The target is PhnG from Bacillota, a protein of the carbon-phosphorus lyase system that bacteria use to break down phosphonates. The site in question spans a helix, the loop and strand that follow it, and neighbouring loops and helices. The binder is an antibody Fv, numbered sequentially along each chain rather than by an antibody scheme.

Target sequence: MQRKRRTTILVKSGKQLAKLFAGEIIQNYPVVTVQEPQNGLIMIKMRESAQNKLFYLGEVFVTECKVQVGNVLGVGIIQDDQPEMAYYLALIDAAYNADLAETKRWEAMLTEEENRIMAREAQERFTLLKTTVNFETMDVLGGATN

Starting design: VH: QVQLQQSGPGLVKPSGTLSLTCAVSGASISSGSWWSWVRQSPGRGLEWIGGILNSEFIYYSPSLKSRVTMSVDQPKNQFSLHLTSVTAADTAVYYCARIYQSLGYWGQGTLVTVSS VL: DIQLTQSPSSLSVSVGDRVTITCRASQAIFLNLAWYQQKPGKAPKLLLYAADNLASGVPSRFSGSGSGTDFTLTISSLQPEDFATYYCQHTDGIAFFGGGTKVEIK

Co-folded model of the target and the binder:
Amino acid sequence: MQRKRRTTILVKSGKQLAKLFAGEIIQNYPVVTVQEPQNGLIMIKMRESAQNKLFYLGEVFVTECKVQVGNVLGVGIIQDDQPEMAYYLALIDAAYNADLAETKRWEAMLTEEENRIMAREAQERFTLLKTTVNFETMDVLGGATN
Amino acid sequence: QVQLQQSGPGLVKPSGTLSLTCAVSGASISSGSWWSWVRQSPGRGLEWIGGILNSEFIYYSPSLKSRVTMSVDQPKNQFSLHLTSVTAADTAVYYCARIYQSLGYWGQGTLVTVSS
Amino acid sequence: DIQLTQSPSSLSVSVGDRVTITCRASQAIFLNLAWYQQKPGKAPKLLLYAADNLASGVPSRFSGSGSGTDFTLTISSLQPEDFATYYCQHTDGIAFFGGGTKVEIK
């Protein structure tokens, strides 16, 4: 699973799945922190659609952590001041970079969590849409009776 | 099943060298685990001495770093501890262990006494 | 260097009691904490790893909690075989042990 996709799942899931994966790595492999979680700024770039040019819009406050699992480096980066999550993401990144056996089992767990996230987000959109329709229906009826 | 069997002398003279060996069966010492030495002296509890990863990376406790060396004999599937310039303060039960794995395997322990 | 402070240093308790032992790290160690049980004349036995995961074969009456600097080992209902000394350990690169907590029969 691509880094961007798995990181999105882990962030949207909260800390629990990342903590579970990080815990497996800590228990089964030697871990050394190369760079403690520390704050930084990342430049935001946007591509202008007509000419595909990059524009700088600002900076995002992030937490970055670097670890080694065995001899393999992992990097965790997350928005805002989140040192624990940056650490977990670094461990998970190192595990994928090392192609550890645990990552194969994680694929099914990540896919299942992705499905739960998508279902939750679809329900939230449905509830918002139903509320909008009910508001317009009520406003029309309420306008006639108000 | 992983088993750790310790060997080495239980009596060492002051200023001498403490030397212990841990023989591992049921797992390869190069299998991606931390192979460690830990000691326990009366009134001090457990003290980690050092660990070896994959027969390559060795980490020592900062307080013992100047006096300790560890080594691996891969053909024999063994790892060893050498602590130099010993004093009575080094009298302890010494354990070898694989302590960063979910099951945690420990050797039987060796009481090493530093005495003239 | 990371220092681990266990409290209490000893407990006098009865079978069936709920037992709580704490371990405080001098700086944030996230999940990098393990718990060990040691009986007299025997090597330590791993109970919990990564703060709250039970090691294989450890009864469910043992549980762990905490992250960062403050960690807790809980025995929900003490059994006769649980009288022992308990140690916490930092597990990132260099390993350090807490001072231990002796759990004794009242």

All structures and outcomes here are computed predictions, not experimental results. Each variant is compared with the reference, meaning the best design so far. The first reference is the starting design, which has no reliable docked position.

## Variant 1: heavy-chain 104

In this model, changing heavy-chain glycine 104 to alanine appears to leave the binder worse at binding the target. The change adds a methyl group and restricts the backbone in CDR-H3, but neither version docks convincingly, so contacts can't explain the result.

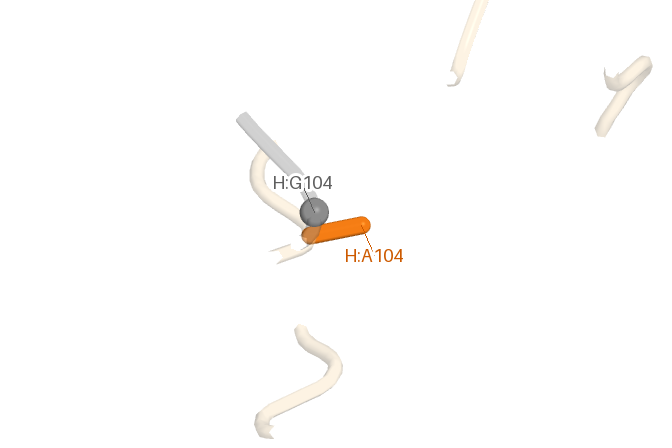
Heavy-chain glycine 104 to alanine, old binder laid onto the new pose, with the old residue gray, the new one orange and no target residue (blue in other close-ups) near enough to draw. Throughout, dashed lines are the polar contacts of just the one model drawn; the text goes by what most predictions agree on, which may be fewer bonds.

## Variant 2: light-chain 32

If light-chain asparagine 32 is changed to tyrosine, the binder is predicted to bind worse. A small amide in CDR-L1 becomes a bulky ring, and the placement stays too uncertain to say why that hurts.

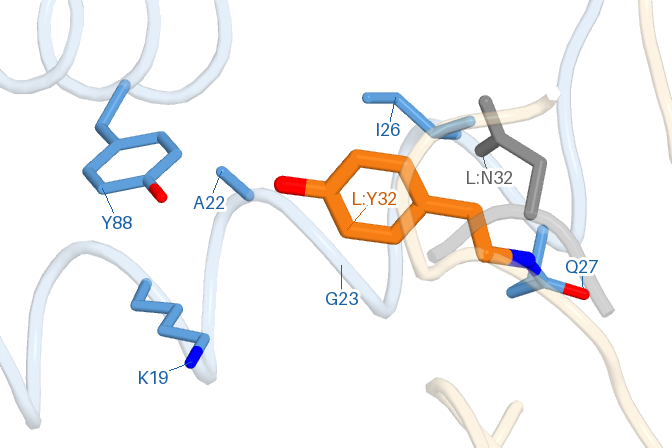
Light-chain asparagine 32 to tyrosine, old binder laid onto the new pose, near target Lys19, Ile26, Gln27 and Tyr88.

## Variant 3: heavy-chain 57, light-chain 31

With heavy-chain phenylalanine 57 changed to tryptophan and light-chain leucine 31 to tyrosine, the modelled complex seems more loosely bound. Larger aromatics in CDR-H2 and CDR-L1 don't settle the docking, and their effects can't be separated.

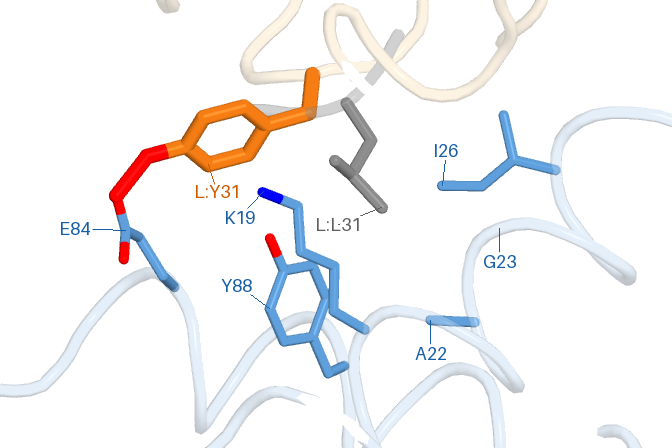
Light-chain leucine 31 to tyrosine, near target Lys19, Ile26, Glu84 and Tyr88.

## Variant 4: light-chain 30

With light-chain phenylalanine 30 changed to glycine, predicted binding is reduced. CDR-L1 gives up a hydrophobic ring and presumably becomes floppier, though there are no dependable contacts to check this against.

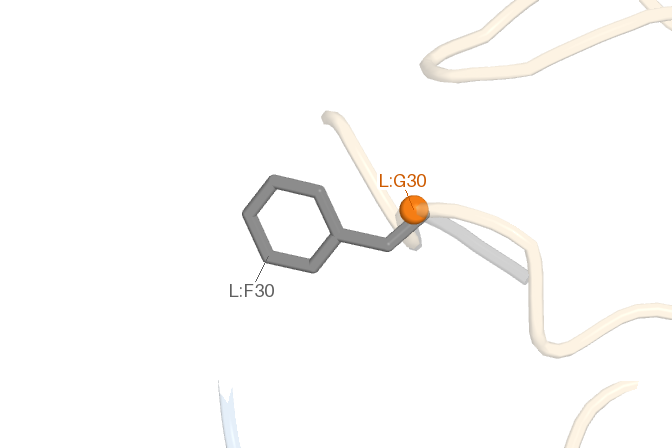
Light-chain phenylalanine 30 to glycine, old binder laid onto the new pose, with no target residue near enough to draw.

## Variant 5: heavy-chain 34

The thing to know about changing heavy-chain tryptophan 34 to isoleucine is that it weakens the predicted interaction. This CDR-H1 position stays hydrophobic but loses its broad, flat face. Docking is still unresolved, and the starting design remains the reference.

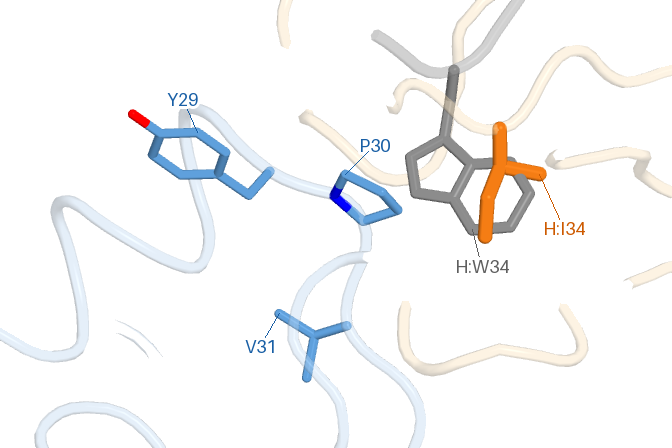
Heavy-chain tryptophan 34 to isoleucine, near target Tyr29, Pro30 and Val31.

## Variant 6: light-chain 91 and 93

The variant with light-chain threonine 91 changed to lysine and glycine 93 to alanine is predicted to bind far better. A well-defined complex now appears. In CDR-L3, Lys91 lies against target Gln27 and hydrogen-bonds to its backbone, while Ala93 makes a backbone-to-backbone hydrogen bond with target Val31.

Lysine's long, positive side chain suits the exposed carbonyls at a helix end, and alanine may steady the loop against the target's strand. Neither is tested alone, so they share the credit, and both enter the reference.

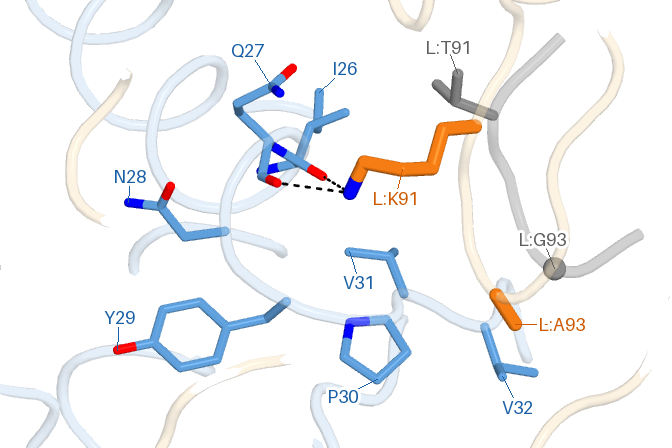
Light-chain threonine 91 to lysine and glycine 93 to alanine, with target Ile26 through Val32.

## Variant 7: light-chain 53

In this model, changing light-chain asparagine 53 to glutamine appears to improve binding. In CDR-L2, the asparagine only grazes target Leu20 and Gly23, and the glutamine only grazes Leu20, which explains little. Light-chain Lys91 does gain a hydrogen bond to the backbone of target Tyr29, so the benefit may be indirect. Gln53 is kept.

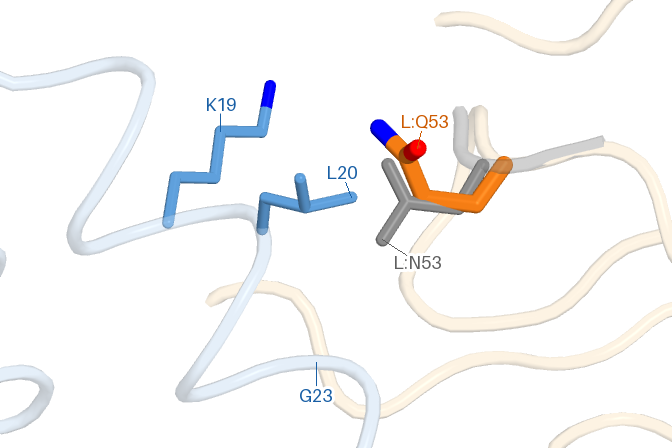
Light-chain asparagine 53 to glutamine, near target Lys19, Leu20 and Gly23.

## Variant 8: light-chain 31 and 49

If light-chain leucine 31 is changed to arginine and tyrosine 49 to valine, the binder is expected to bind far worse. In the reference, Leu31 nestles against target Lys19, Ile26 and Tyr88, and the framework residue Tyr49 covers target Gly23, Glu24 and Gln27. The variant no longer docks reliably.

Arginine would bring positive charge to a largely hydrophobic patch beside a lysine, and valine is probably too short to cover the helix. Either could be responsible, and both are dropped.

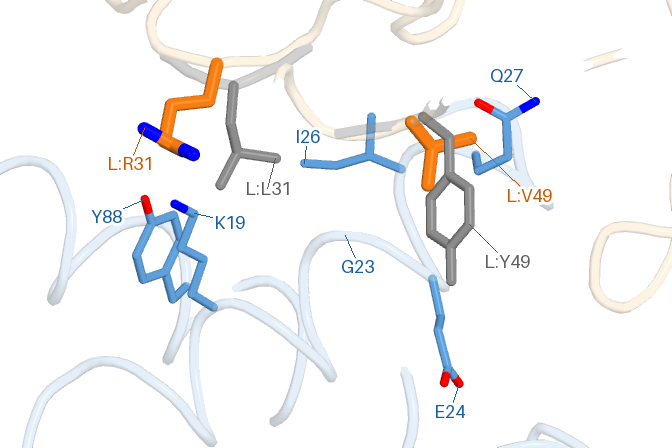
Light-chain leucine 31 to arginine and tyrosine 49 to valine, laid onto the earlier design's pose, near target Lys19, Gly23, Glu24, Ile26, Gln27 and Tyr88.

## Variant 9: heavy-chain 59

With heavy-chain tyrosine 59 changed to aspartate, the modelled complex seems far more loosely bound. The CDR-H2 tyrosine rests on target Pro30, and with aspartate the docking becomes uncertain. Aromatic rings pair well with proline, and a short, charged side chain likely can't replace that surface. Tyr59 stays.

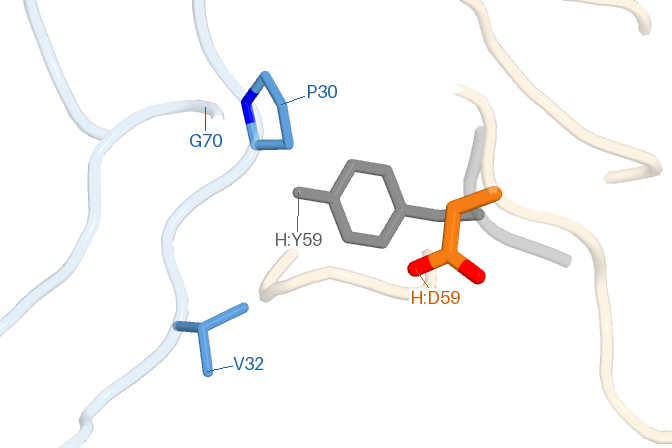
Heavy-chain tyrosine 59 to aspartate, near target Pro30, Val32 and Gly70.

## Variant 10: heavy-chain 57

With heavy-chain phenylalanine 57 changed to asparagine, predicted binding is enhanced. Both side chains sit against target Gly70 and Asn71, but asparagine also hydrogen-bonds to the Gly70 backbone. Heavy-chain Glu56 gains a backbone hydrogen bond to target Asn71, and light-chain Gln53 settles against target Leu20. This exposed polar loop seems to prefer a small amide to a ring, and Asn57 joins the reference.

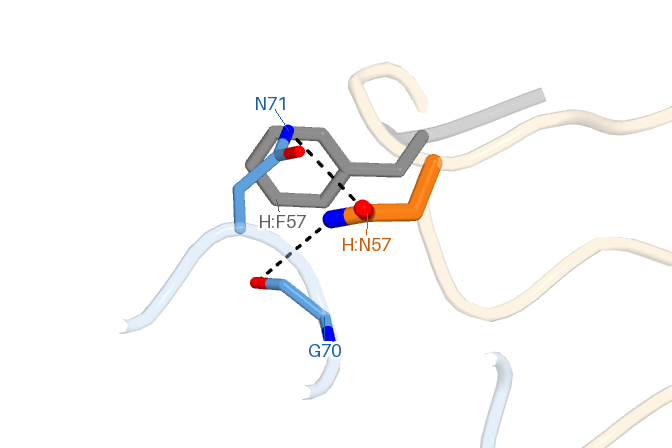
Heavy-chain phenylalanine 57 to asparagine, beside target Gly70 and Asn71.

## Variant 11: heavy-chain 104, light-chain 31

Changing heavy-chain glycine 104 to alanine and light-chain leucine 31 to isoleucine strengthens the predicted interaction. Position 104 has no consistent target contact either way. Ile31 keeps leucine's contacts with target Ile26 and Tyr88 and adds Lys19. Light-chain Asp92 moves against target Val31, while light-chain Leu46 and Gln53 lose their packing on target Gln27 and Leu20, respectively.

Isoleucine's branching may fit the patch better, but it isn't tested alone. Ala104 fared worse in the starting design, yet may behave differently here. Both are carried forward.

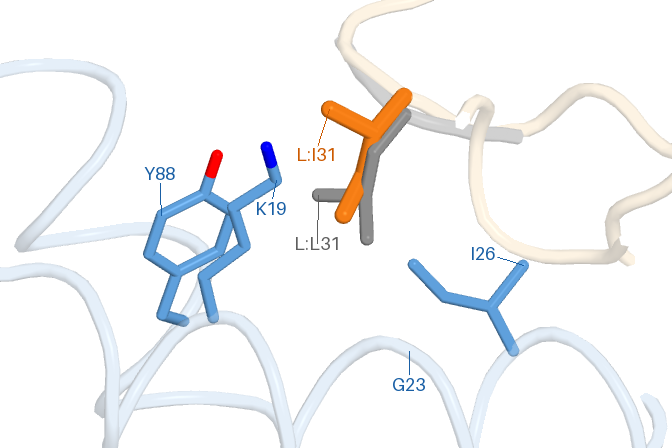
Light-chain leucine 31 to isoleucine, near target Lys19, Gly23, Ile26 and Tyr88.

## Variant 12: heavy-chain 53, light-chain 91

The variant with heavy-chain leucine 53 and light-chain lysine 91 both changed to tyrosine is predicted to bind far worse. Heavy-chain Tyr53, in CDR-H2, touches target Tyr29 and Pro30 just as leucine does. Light-chain Tyr91 lies against target Ile26 and Gln27 and hydrogen-bonds to Gln27, but lacks lysine's bonds to the Ile26 and Tyr29 backbone.

Heavy-chain Trp34 and Gln101 gain contacts around target Asn28, while heavy-chain Asn57 loses its backbone bonds to target Gly70 and Asn71. The lost hydrogen bonds plausibly outweigh the gains, and neither change is kept.

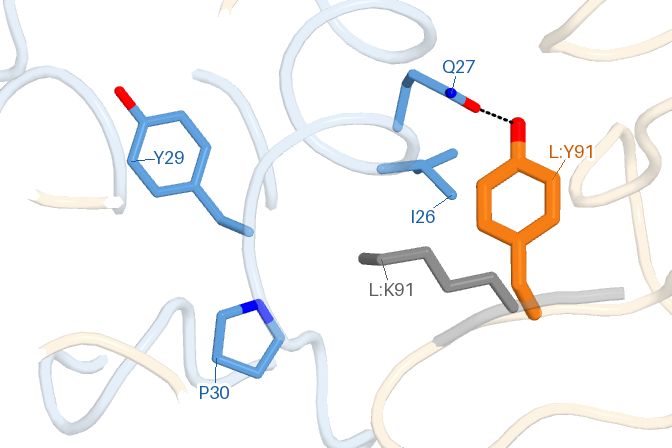
Light-chain lysine 91 to tyrosine, near target Ile26, Gln27, Tyr29 and Pro30.

## Variant 13: heavy-chain 32, light-chain 92

In this model, changing heavy-chain glycine 32 to phenylalanine and light-chain aspartate 92 to valine appears to leave the binder far worse at binding. Where the CDR-H1 glycine only brushes target Tyr29, Phe32 hydrogen-bonds to it through its own backbone and presses against Tyr29 and Leu100. Val92, however, loses aspartate's backbone pairing and close packing with target Val31.

Light-chain Leu46 and Lys91 gain contacts with target Gln27, but heavy-chain Asn57 again loses its bonds to the Gly70 loop. The binder may be shifting away from its anchors, and the reference stands.

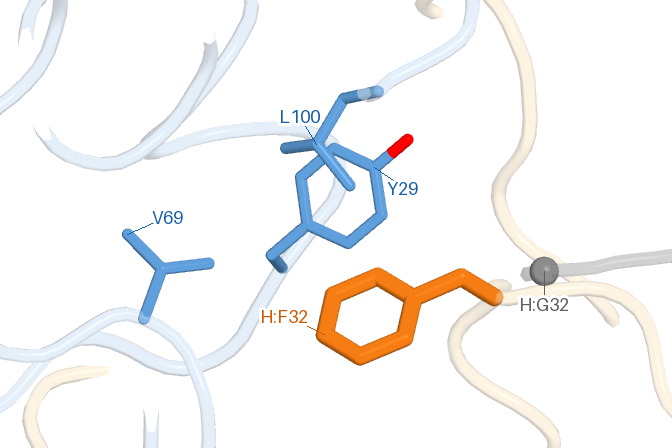
Heavy-chain glycine 32 to phenylalanine, near target Tyr29, Val69 and Leu100.

## Variant 14: heavy-chain 57, light-chain 50

If heavy-chain asparagine 57 is changed to glutamate and light-chain alanine 50 to phenylalanine, predicted binding is far worse. Glu57 still hydrogen-bonds to target Asn71, but no longer to the Gly70 backbone, whose carbonyl would need a donor that glutamate lacks. In CDR-L2, Ala50 touches only target Gly23, whereas Phe50 also reaches Lys19, Ala22, Ile26, Tyr87 and Tyr88.

Light-chain Leu46 regains target Gln27, but light-chain Ile31 loses Ile26 and heavy-chain Tyr59 loses Val32. The new ring may be crowding out existing packing. Both changes are dropped.

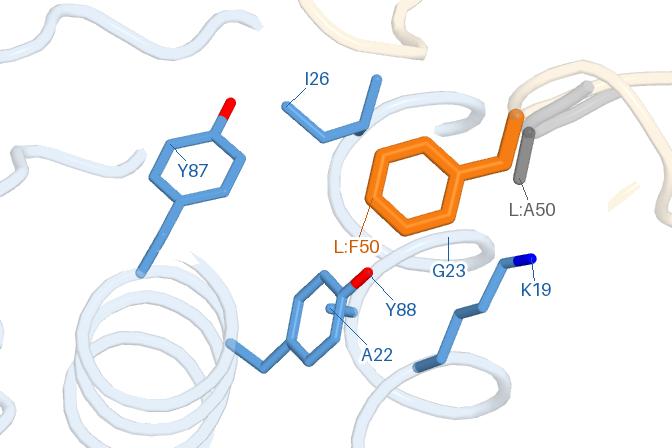
Light-chain alanine 50 to phenylalanine, near target Lys19, Ala22, Gly23, Ile26, Tyr87 and Tyr88.

## Variant 15: heavy-chain 101, light-chain 53

With heavy-chain glutamine 101 changed to asparagine and light-chain glutamine 53 back to asparagine, the modelled complex seems about as tightly bound. In CDR-H3, Gln101 only skims target Asn28, Ala101 and Glu102, while Asn101 hydrogen-bonds to target Arg105. Heavy-chain Ile99 loses its contact with target Asn28, which may offset that gain. Light-chain 53 merely grazes target Leu20 either way. The reference is unchanged.

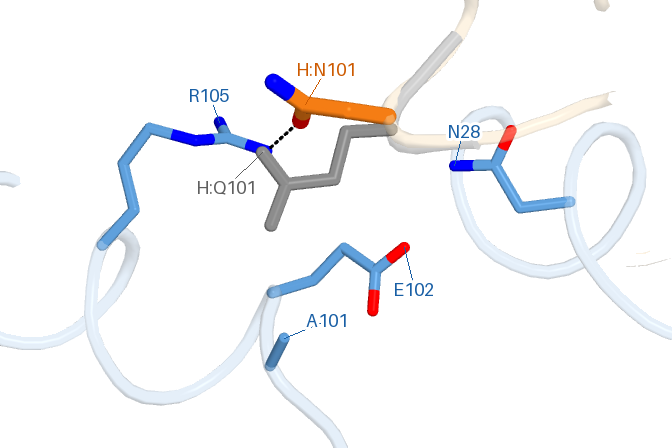
Heavy-chain glutamine 101 to asparagine, near target Asn28, Ala101, Glu102 and Arg105.

## The overall best

Variant 11 comes out on top, with a confidently modelled interface and far better predicted binding than the start. It carries heavy-chain Asn57 and Ala104, and light-chain Ile31, Gln53, Lys91 and Ala93.

Final design: VH: QVQLQQSGPGLVKPSGTLSLTCAVSGASISSGSWWSWVRQSPGRGLEWIGGILNSENIYYSPSLKSRVTMSVDQPKNQFSLHLTSVTAADTAVYYCARIYQSLAYWGQGTLVTVSS VL: DIQLTQSPSSLSVSVGDRVTITCRASQAIFINLAWYQQKPGKAPKLLLYAADQLASGVPSRFSGSGSGTDFTLTISSLQPEDFATYYCQHKDAIAFFGGGTKVEIK

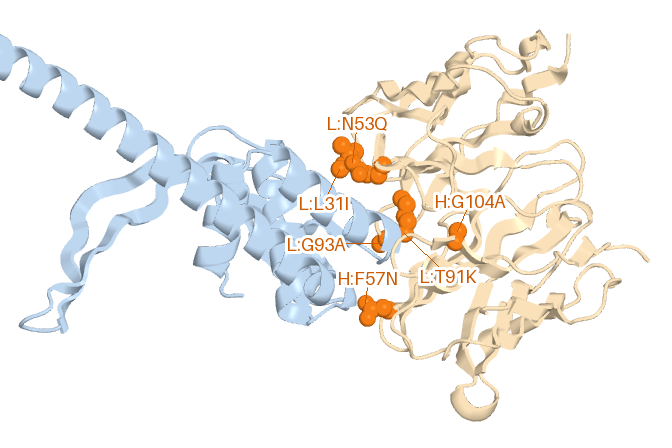
The whole final complex, target pale blue and binder pale orange, with side chains that differ from the start as orange spheres.

## What this target wants

The predictions favor a binder that engages the target's exposed backbone. Light-chain Lys91 bonds to the backbone of target Ile26 and Tyr29, and light-chain Asp92 and Ala93 pair with Val31. At heavy-chain 57, a small, neutral amide suits the Gly70 and Asn71 loop.

They also favor well-fitted packing around those bonds. That means an aromatic at heavy-chain 59, joining heavy-chain Trp34 and Leu53 on target Pro30, and a branched aliphatic at light-chain 31 against Ile26 and Tyr88. Light-chain Tyr49 and a small residue at 50 cover the helix around Gly23. Nearby, light-chain Phe30 rests on target Pro37, Glu84 and Tyr87, light-chain Asn32 hydrogen-bonds to Tyr87, and light-chain Asp52 forms a salt bridge with Lys19.

The predictions disfavor charge at heavy-chain 59 and, less certainly because the changes were paired, at light-chain 31. They also disfavor adding bulk for its own sake: every variant that introduces a new aromatic ring fares worse, even when it makes new contacts.